Scientist: The binder covers a helical surface on a response regulator from Calditrichota, where hydrophobic side chains lie beside positively charged ones.

The target sequence is: MRALIVEDNFTNRKILQRFLEDKFETDVAVDGLEAVAAFQEALNEGKPYNVIFLDIMMPNKDGMEVLRDIREYEEKRGIMGLDGVKIIMTSSLEGNHDILNAFKAGCEAYIVKPYNKQQIEARLAELGCDTVTV

The starting nanobody is: QVQLVESGGGLVQAGGSLRLSCAASGFTSDDYIMHWYRQAPGKEREWVAAIDSEDGETHYADSVKGRFTISRDNAKNTVYLQMNSLKPEDTAVYYCNVVIITEDYEVYQYWGQGTQVTVSS

The predicted pose of the binder on its target:
């Protein structure tokens, strides 16, 4: 399985890589522009990511903008609903408004920082991304 | 108990150099990320540099890129900050910080007491 980690904080992306490396091939994007480019390249090469961990608060292009761009790109290619990449938003924002806005924009799950492995595993299990197929 | 002890601080003229050390003890994990932070009077603590023990990758705040180098002693849990071309704005208390990842994927964070760096113009 392939995962894209979108996180501008060095330590947070290193922690997340460690949590995922036993089950995923991981790539890193340090801002929203890199994230969109990595997503498009993977999809165009026929090796799409199974899951994206997407930080909301980033310079230049924030995670909400990235989420919208990814969903728009998928829509233009006829990829809809459950066939799209699974997007887990990550944020230090825990307000109901922020969480609801992320789900309205098309993410599948939301993790409030700081990360822990149990939260990540639970979200992956809910999305069917942690199991199974070799 | 985990302890971090910073050393190497002092007074230096602008353009000078200092080397800070952070000696870590009380844990045996080889899986950690070391950081340097600094706090100038009346300002928030800011991140300066980090090094990942697993792959040796380093990262720097823009304000110190090209002037500061973080490194690690392979035989010890000791991290260094080589500070060159020092400026008065580098004046701060410098803190060491470690993030430890255990074999059970628990994450722990610890701070040192800090060492004063003063750069005179």
């Amino acid at each position: 399985m392939r995962a894209l980690i979108v996180e501008d904080n060095f330590t947070n992306r290193k922690i997340l890589q460690r949590f995922l490396e036993d089950k995923f091939e991981t790539d890193v994007a340090v801002d929203g522009l890199e994230a969109v480019a990595a997503f498009q390249e993977a999809l165009n090469e026929g090796k799409p990511y199974n899951v994206i961990f997407l930080d909301i608060m980033m310079p230049n292009k924030d995670g909400m903008e990235v989420l919208r761009d990814i969903r728009e790109y998928e829509e233009k290619r006829g990829i809809m609903g459950l066939d799209g990449v699974k997007i887990i938003m990550t944020s230090s924002l825990e307000g109901n408004h922020d969480i609801l806005n992320a789900f309205k924009a098309g993410c599948e799950a939301y993790i409030v920082k700081p990360y822990n492995k149990q939260q990540i595993e639970a979200r992956l299990a809910e999305l069917g991304c942690d199991t199974v197929t070799v | 108990q985990v302890q971090l002890v910073e050393s190497g601080g002092g007074l230096v003229q602008a353009g000078g150099s200092l080397r800070l050390s952070c000696a870590a003890s009380g844990f045996t994990s080889d899986d950690y990320i070391m950081h340097w932070y600094r706090q100038a009077p009346g300002k928030e603590r800011e991140w300066v540099a980090a090094i990942d023990s697993e792959d040796g990758e380093t990262h720097y705040a823009d304000s110190v890129k090209g002037r500061f180098t973080i490194s690690r002693d392979n035989a010890k849990n000791t991290v260094y900050l080589q500070m060159n071309s020092l400026k008065p704005e580098d004046t701060a208390v410098y803190y060491c910080n470690v993030v430890i990842i255990t074999e059970d994927y628990e994450v722990y964070q610890y701070w040192g007491q800090g060492t004063q760096v003063t750069v005179s113009s």

What holds them together?

Colleague: All structures and effects on binding here come from computer prediction, not laboratory measurement. Numbering runs sequentially along each chain, without an antibody scheme. The nanobody's three binding loops, CDR1 to CDR3, cover the target's F10, T11, K14, I15, R18, F19 and K117. Each variant is compared with its parent, the best design so far.

Scientist: In CDR3, the binder's I101 rests against the target's R18. Tell me if I to L at position 101 compromises binding.

Colleague: Yes, predicted binding is compromised, and the variant has no reliable placement on the target. Leucine is just as hydrophobic but branches farther from the backbone, so shape may matter here.

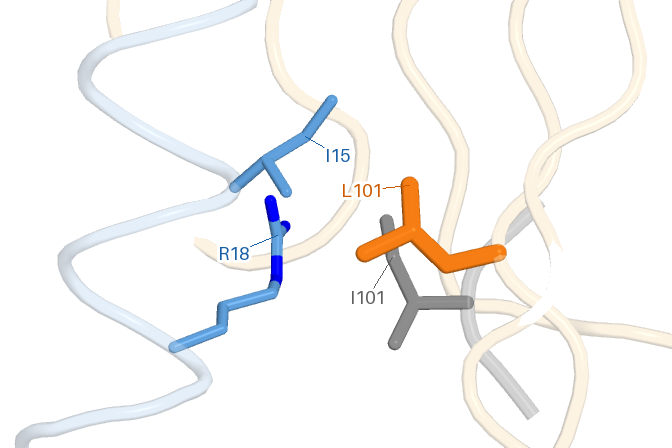
I to L at position 101 near the target's I15 and R18, with the old side chain gray, the new one orange and target residues blue. Here and below, any dashes link polar atoms that lie close in one sampled model; the description keeps to bonds found in a majority of the models.

Scientist: Take I to T at position 101 with Y to N at position 32, in CDR1, where the tyrosine only grazes the target's R18. Keep or toss?

Colleague: Toss; modelled binding worsens, with no dependable pose. Threonine keeps isoleucine's branching but is smaller and polar, which might suit the arginine's hydrocarbon stem less well. The change at 32 could also be responsible.

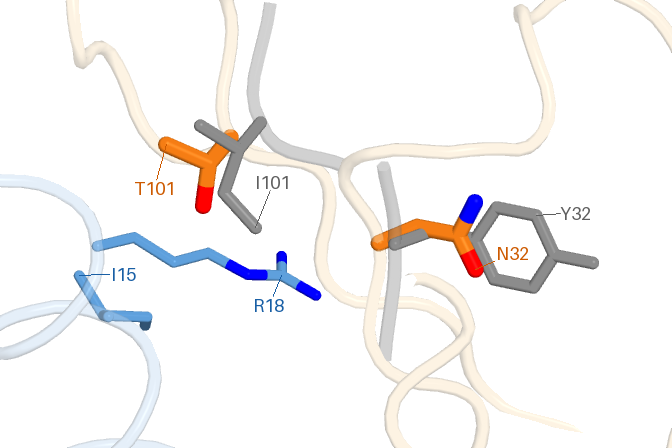
I to T at position 101 and Y to N at position 32, with the target's I15 and R18.

Scientist: In CDR2, the binder's D52 and E57 both lie against the target's F10 and K14. Both form salt bridges to K14, and D52 also pairs with R18. Is D to E at position 52 with E to L at position 57 better, worse or the same?

Colleague: Worse, by prediction, and its position on the target is uncertain. Leucine cannot form a salt bridge, and the longer glutamate may misplace the charge at 52.

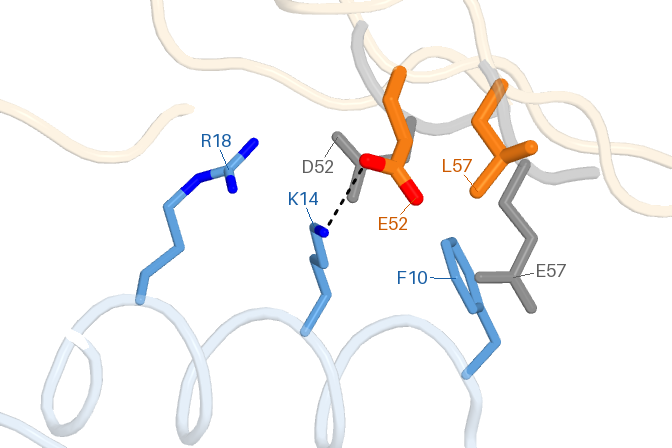
D to E at position 52 and E to L at position 57, with the target's F10, K14 and R18.

Scientist: The binder's nearby E54 touches and pairs with the target's R18, but also sits near its negative E21. If I introduce E to D at position 54 with D to M at position 52, does binding go down?

Colleague: Yes, it is predicted to drop sharply, and no convincing pose emerges. Methionine removes the charge that served K14 and R18, a plausible cause, though the shorter acid at 54 may contribute.

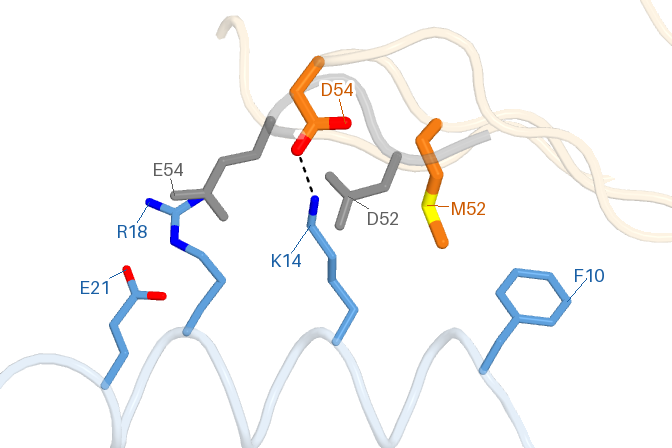
D to M at position 52 and E to D at position 54, with the target's F10, K14, R18 and E21.

Scientist: The binder's V107, in CDR3, nestles against the target's I15 and F19. How does V to W at position 107, with E to W at position 57 beside the target's K14, change affinity?

Colleague: The prediction is a large fall. Without a trustworthy pose, I can only infer that the bulky rings crowd the interface, or that the salt bridge from 57 is missed.

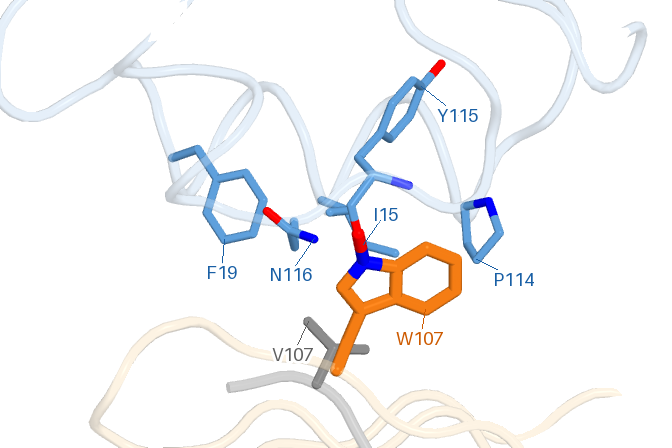
V to W at position 107, with the target's I15, F19, P114, Y115 and N116.

Scientist: The binder's Y105, also in CDR3, leans on the target's F19 and K117. Does Y to F at position 105, with D to E at position 52 facing the target's K14 and R18, make a better or worse binder?

Colleague: A worse one, as modelled, with its placement unresolved. Both variants with glutamate at 52 fall behind, hinting that length matters as well as charge, though the lost tyrosine hydroxyl could count too.

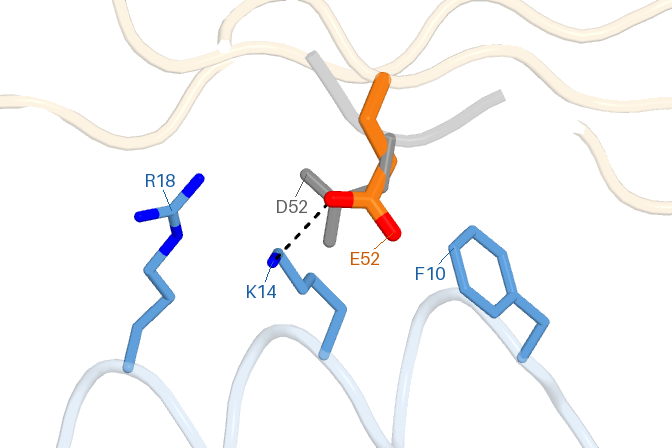
D to E at position 52, with the target's F10, K14 and R18.

Scientist: Consider E to I at position 54, by the target's R18 and E21, with H to S at position 59, where the CDR2 histidine touches the target's F10. Tell me if that compromises binding.

Colleague: It doesn't; it strengthens predicted binding, and this variant becomes the parent. The binder's I54 only brushes R18, while S59 still touches F10. Relieving repulsion from E21 may outweigh the lost salt bridge, or serine may fit better beside the ring. The variant cannot separate these explanations.

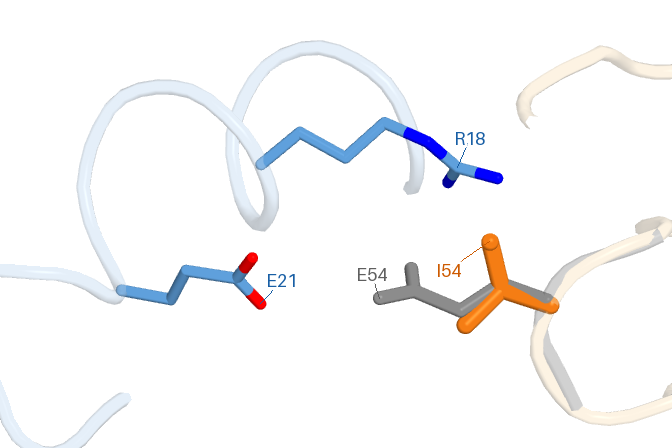
E to I at position 54, with the target's R18 and E21.

Scientist: Back to the acids around the target's F10 and K14: D to A at position 52 with E to D at position 57. Keep or toss?

Colleague: Toss; computed binding weakens. Both new residues still touch F10 and K14, D57 keeps its salt bridge, and the binder's I101 gains contact with the target's I15. But alanine cannot pair with K14 or R18, which is the likeliest cost.

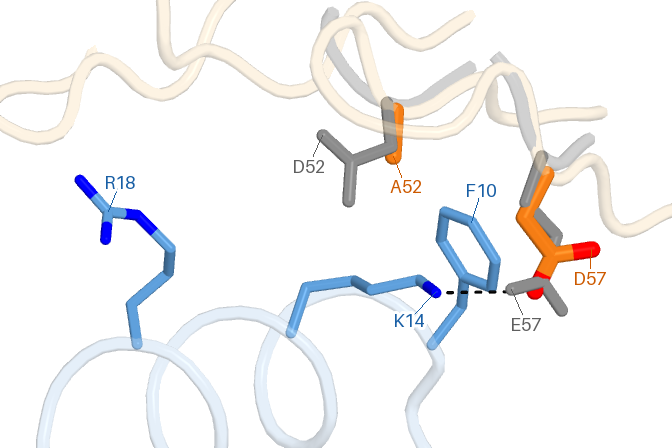
D to A at position 52 and E to D at position 57, with the target's F10, K14 and R18.

Scientist: The binder's D30, in CDR1, has no lasting target contact, while S59 meets the target's F10. Is D to G at position 30 with S to H at position 59 better, worse or the same?

Colleague: Worse, in the prediction. Glycine makes no steady contact either, and the restored histidine still meets F10, so the contacts don't explain it.

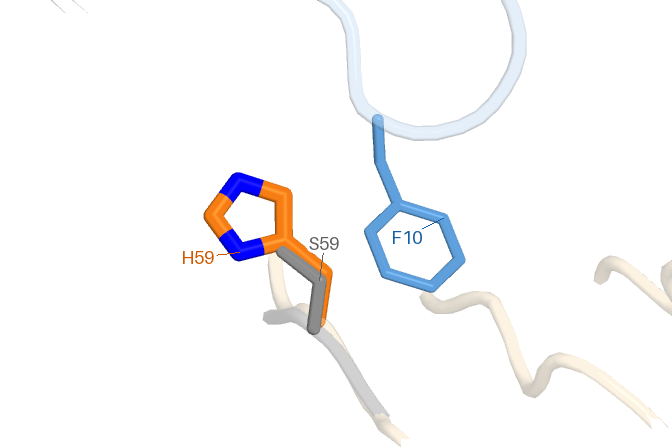
S to H at position 59, with the target's F10.

Scientist: The binder's S29 also lacks a steady contact. If I pair S to Y at position 29 with that same S to H at position 59, does binding go down?

Colleague: Yes, it is expected to drop. The tyrosine finds no stable partner, and histidine again touches the target's F10. Both reversions fare worse, suggesting that serine suits 59, although neither isolates it.

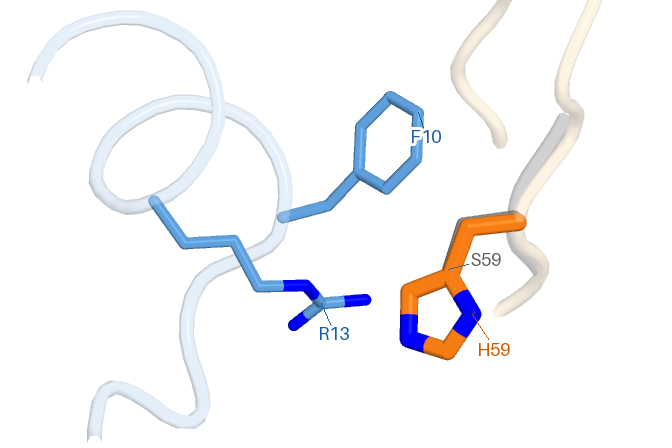
S to H at position 59, with the target's F10 and R13.

Scientist: In CDR1, the binder's H35 touches and hydrogen-bonds to the target's T11. How does H to Y at position 35, with E to W at position 57 by the target's F10 and K14, change affinity?

Colleague: It lowers predicted affinity greatly and leaves no credible pose. Tyrosine may be too long to preserve the hydrogen bond. Tryptophan at 57 also appears in another large loss, so its bulk and missing charge are suspect.

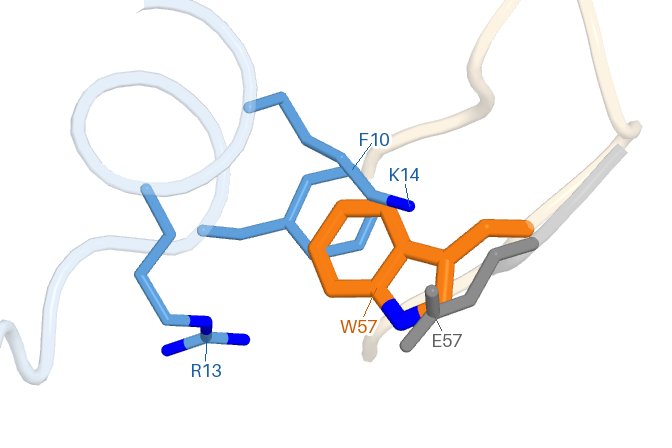
E to W at position 57, laid onto the parent's pose, with the target's F10, R13 and K14.

Scientist: The binder's Q109, in CDR3, has no consistent contact with the target. Does Q to E at position 109 make a better or worse binder?

Colleague: A better one, by prediction, so it is the new parent. Glutamate makes no steady contact either. Longer-range attraction to this positive surface is possible, but no direct interaction accounts for the gain.

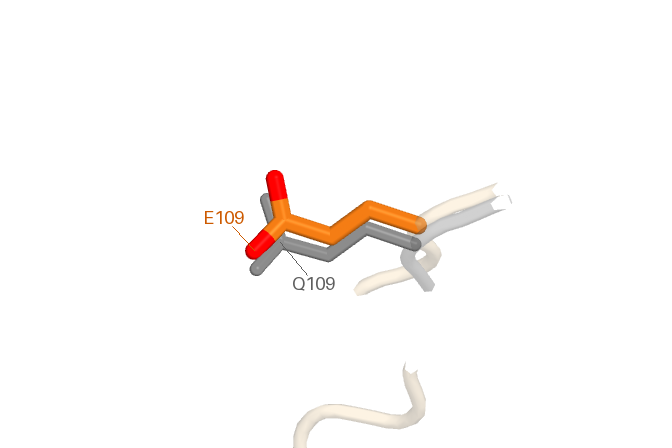
Q to E at position 109, with no target residue close enough to draw.

Scientist: The binder's D104, in the same loop, has no persistent target contact. Tell me if D to G at position 104 compromises binding.

Colleague: No, modelled binding stays about the same, and the parent is retained. Glycine gains no contact, and the binder's H35 loses its packing against the target's T11 but keeps the hydrogen bond. Apparently not every acid in this loop matters.

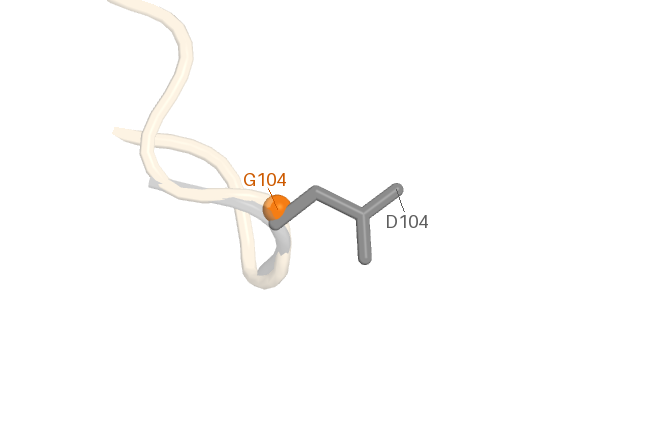
D to G at position 104, with no target residue close enough to draw.

Scientist: In CDR1, the binder's D31 lies against the target's R18 and forms a salt bridge with it. D to E at position 31: keep or toss?

Colleague: Toss; predicted binding worsens. Glutamate keeps those contacts but comes near the target's negative E21. The binder's Y105 now touches R18, while D52 loses its salt bridge to that arginine. The extra length probably adds repulsion and disturbs the pairing around R18.

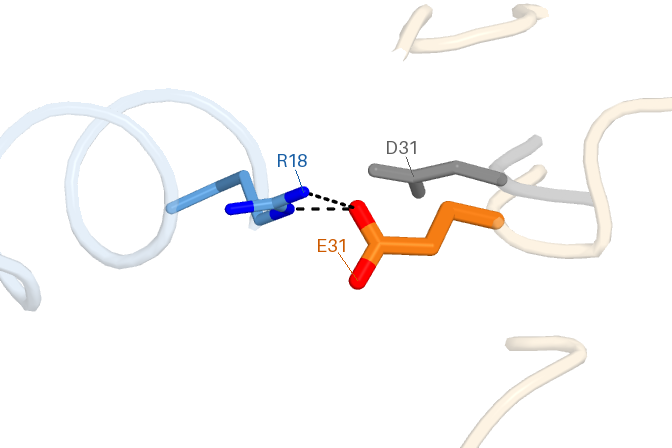
D to E at position 31, with the target's R18.

Scientist: In CDR3, the binder's T102 has no steady contact, and V107 sits against the target's I15 and F19. Is T to D at position 102 with V to I at position 107 better, worse or the same?

Colleague: Better, as computed, and both substitutions are kept. The binder's D102 makes no lasting contact, while I107 meets the same hydrophobic residues. An extra carbon may fill that space without tryptophan's bulk, or the added charge may help from a distance.

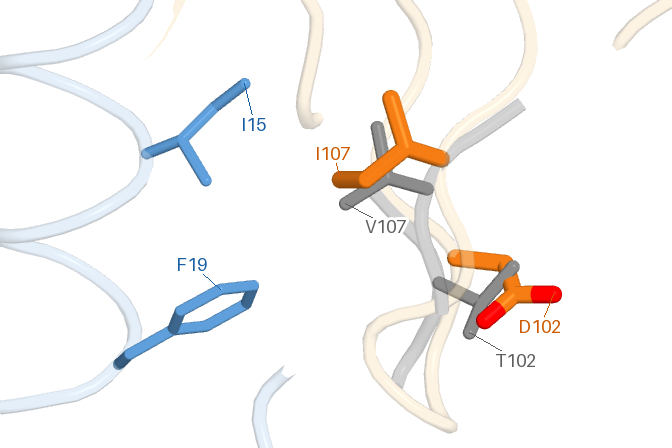
V to I at position 107 and T to D at position 102, with the target's I15 and F19.

Scientist: Which design is best overall?

Colleague: That last variant, predicted to bind far better than the start, with moderate confidence in its interface. It carries E to I at position 54, H to S at position 59, T to D at position 102, V to I at position 107 and Q to E at position 109.

Its sequence is: QVQLVESGGGLVQAGGSLRLSCAASGFTSDDYIMHWYRQAPGKEREWVAAIDSIDGETSYADSVKGRFTISRDNAKNTVYLQMNSLKPEDTAVYYCNVVIIDEDYEIYEYWGQGTQVTVSS

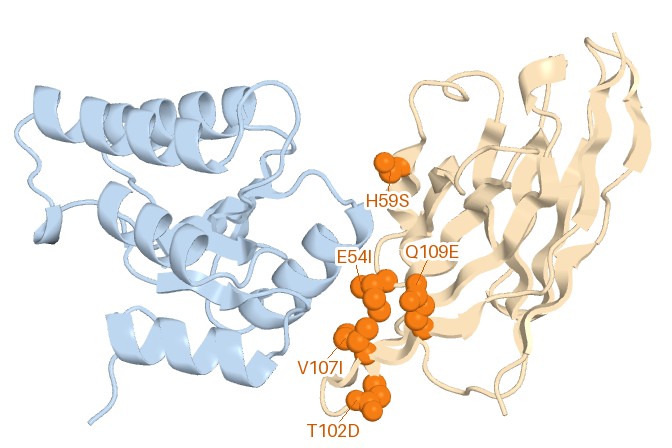
The whole final complex, with the target pale blue, the binder pale orange and side chains that differ from the start as orange spheres.

Scientist: So what does this target want from a binder?

Colleague: The predictions favor well-placed acids around the target's K14 and R18: aspartate at binder positions 31 and 52 and glutamate at 57, with D55 also pairing with K14. The target's F10 is covered by the binder's I33, A50 and S59, and its T11 by V99 and a hydrogen bond from H35. In CDR3, they favor isoleucine at 101 against the target's R18, isoleucine at 107 against its I15 and F19, and tyrosine at 105 over its F19 and K117. Glutamate at 109 helps without direct contact.

They argue against lengthening the acid at 31, replacing D52, putting negative charge near the target's E21, and placing large aromatics at binder positions 35, 57 or 107. Apart from the warning at 31, these rest on paired substitutions, so the blame on any one position is tentative.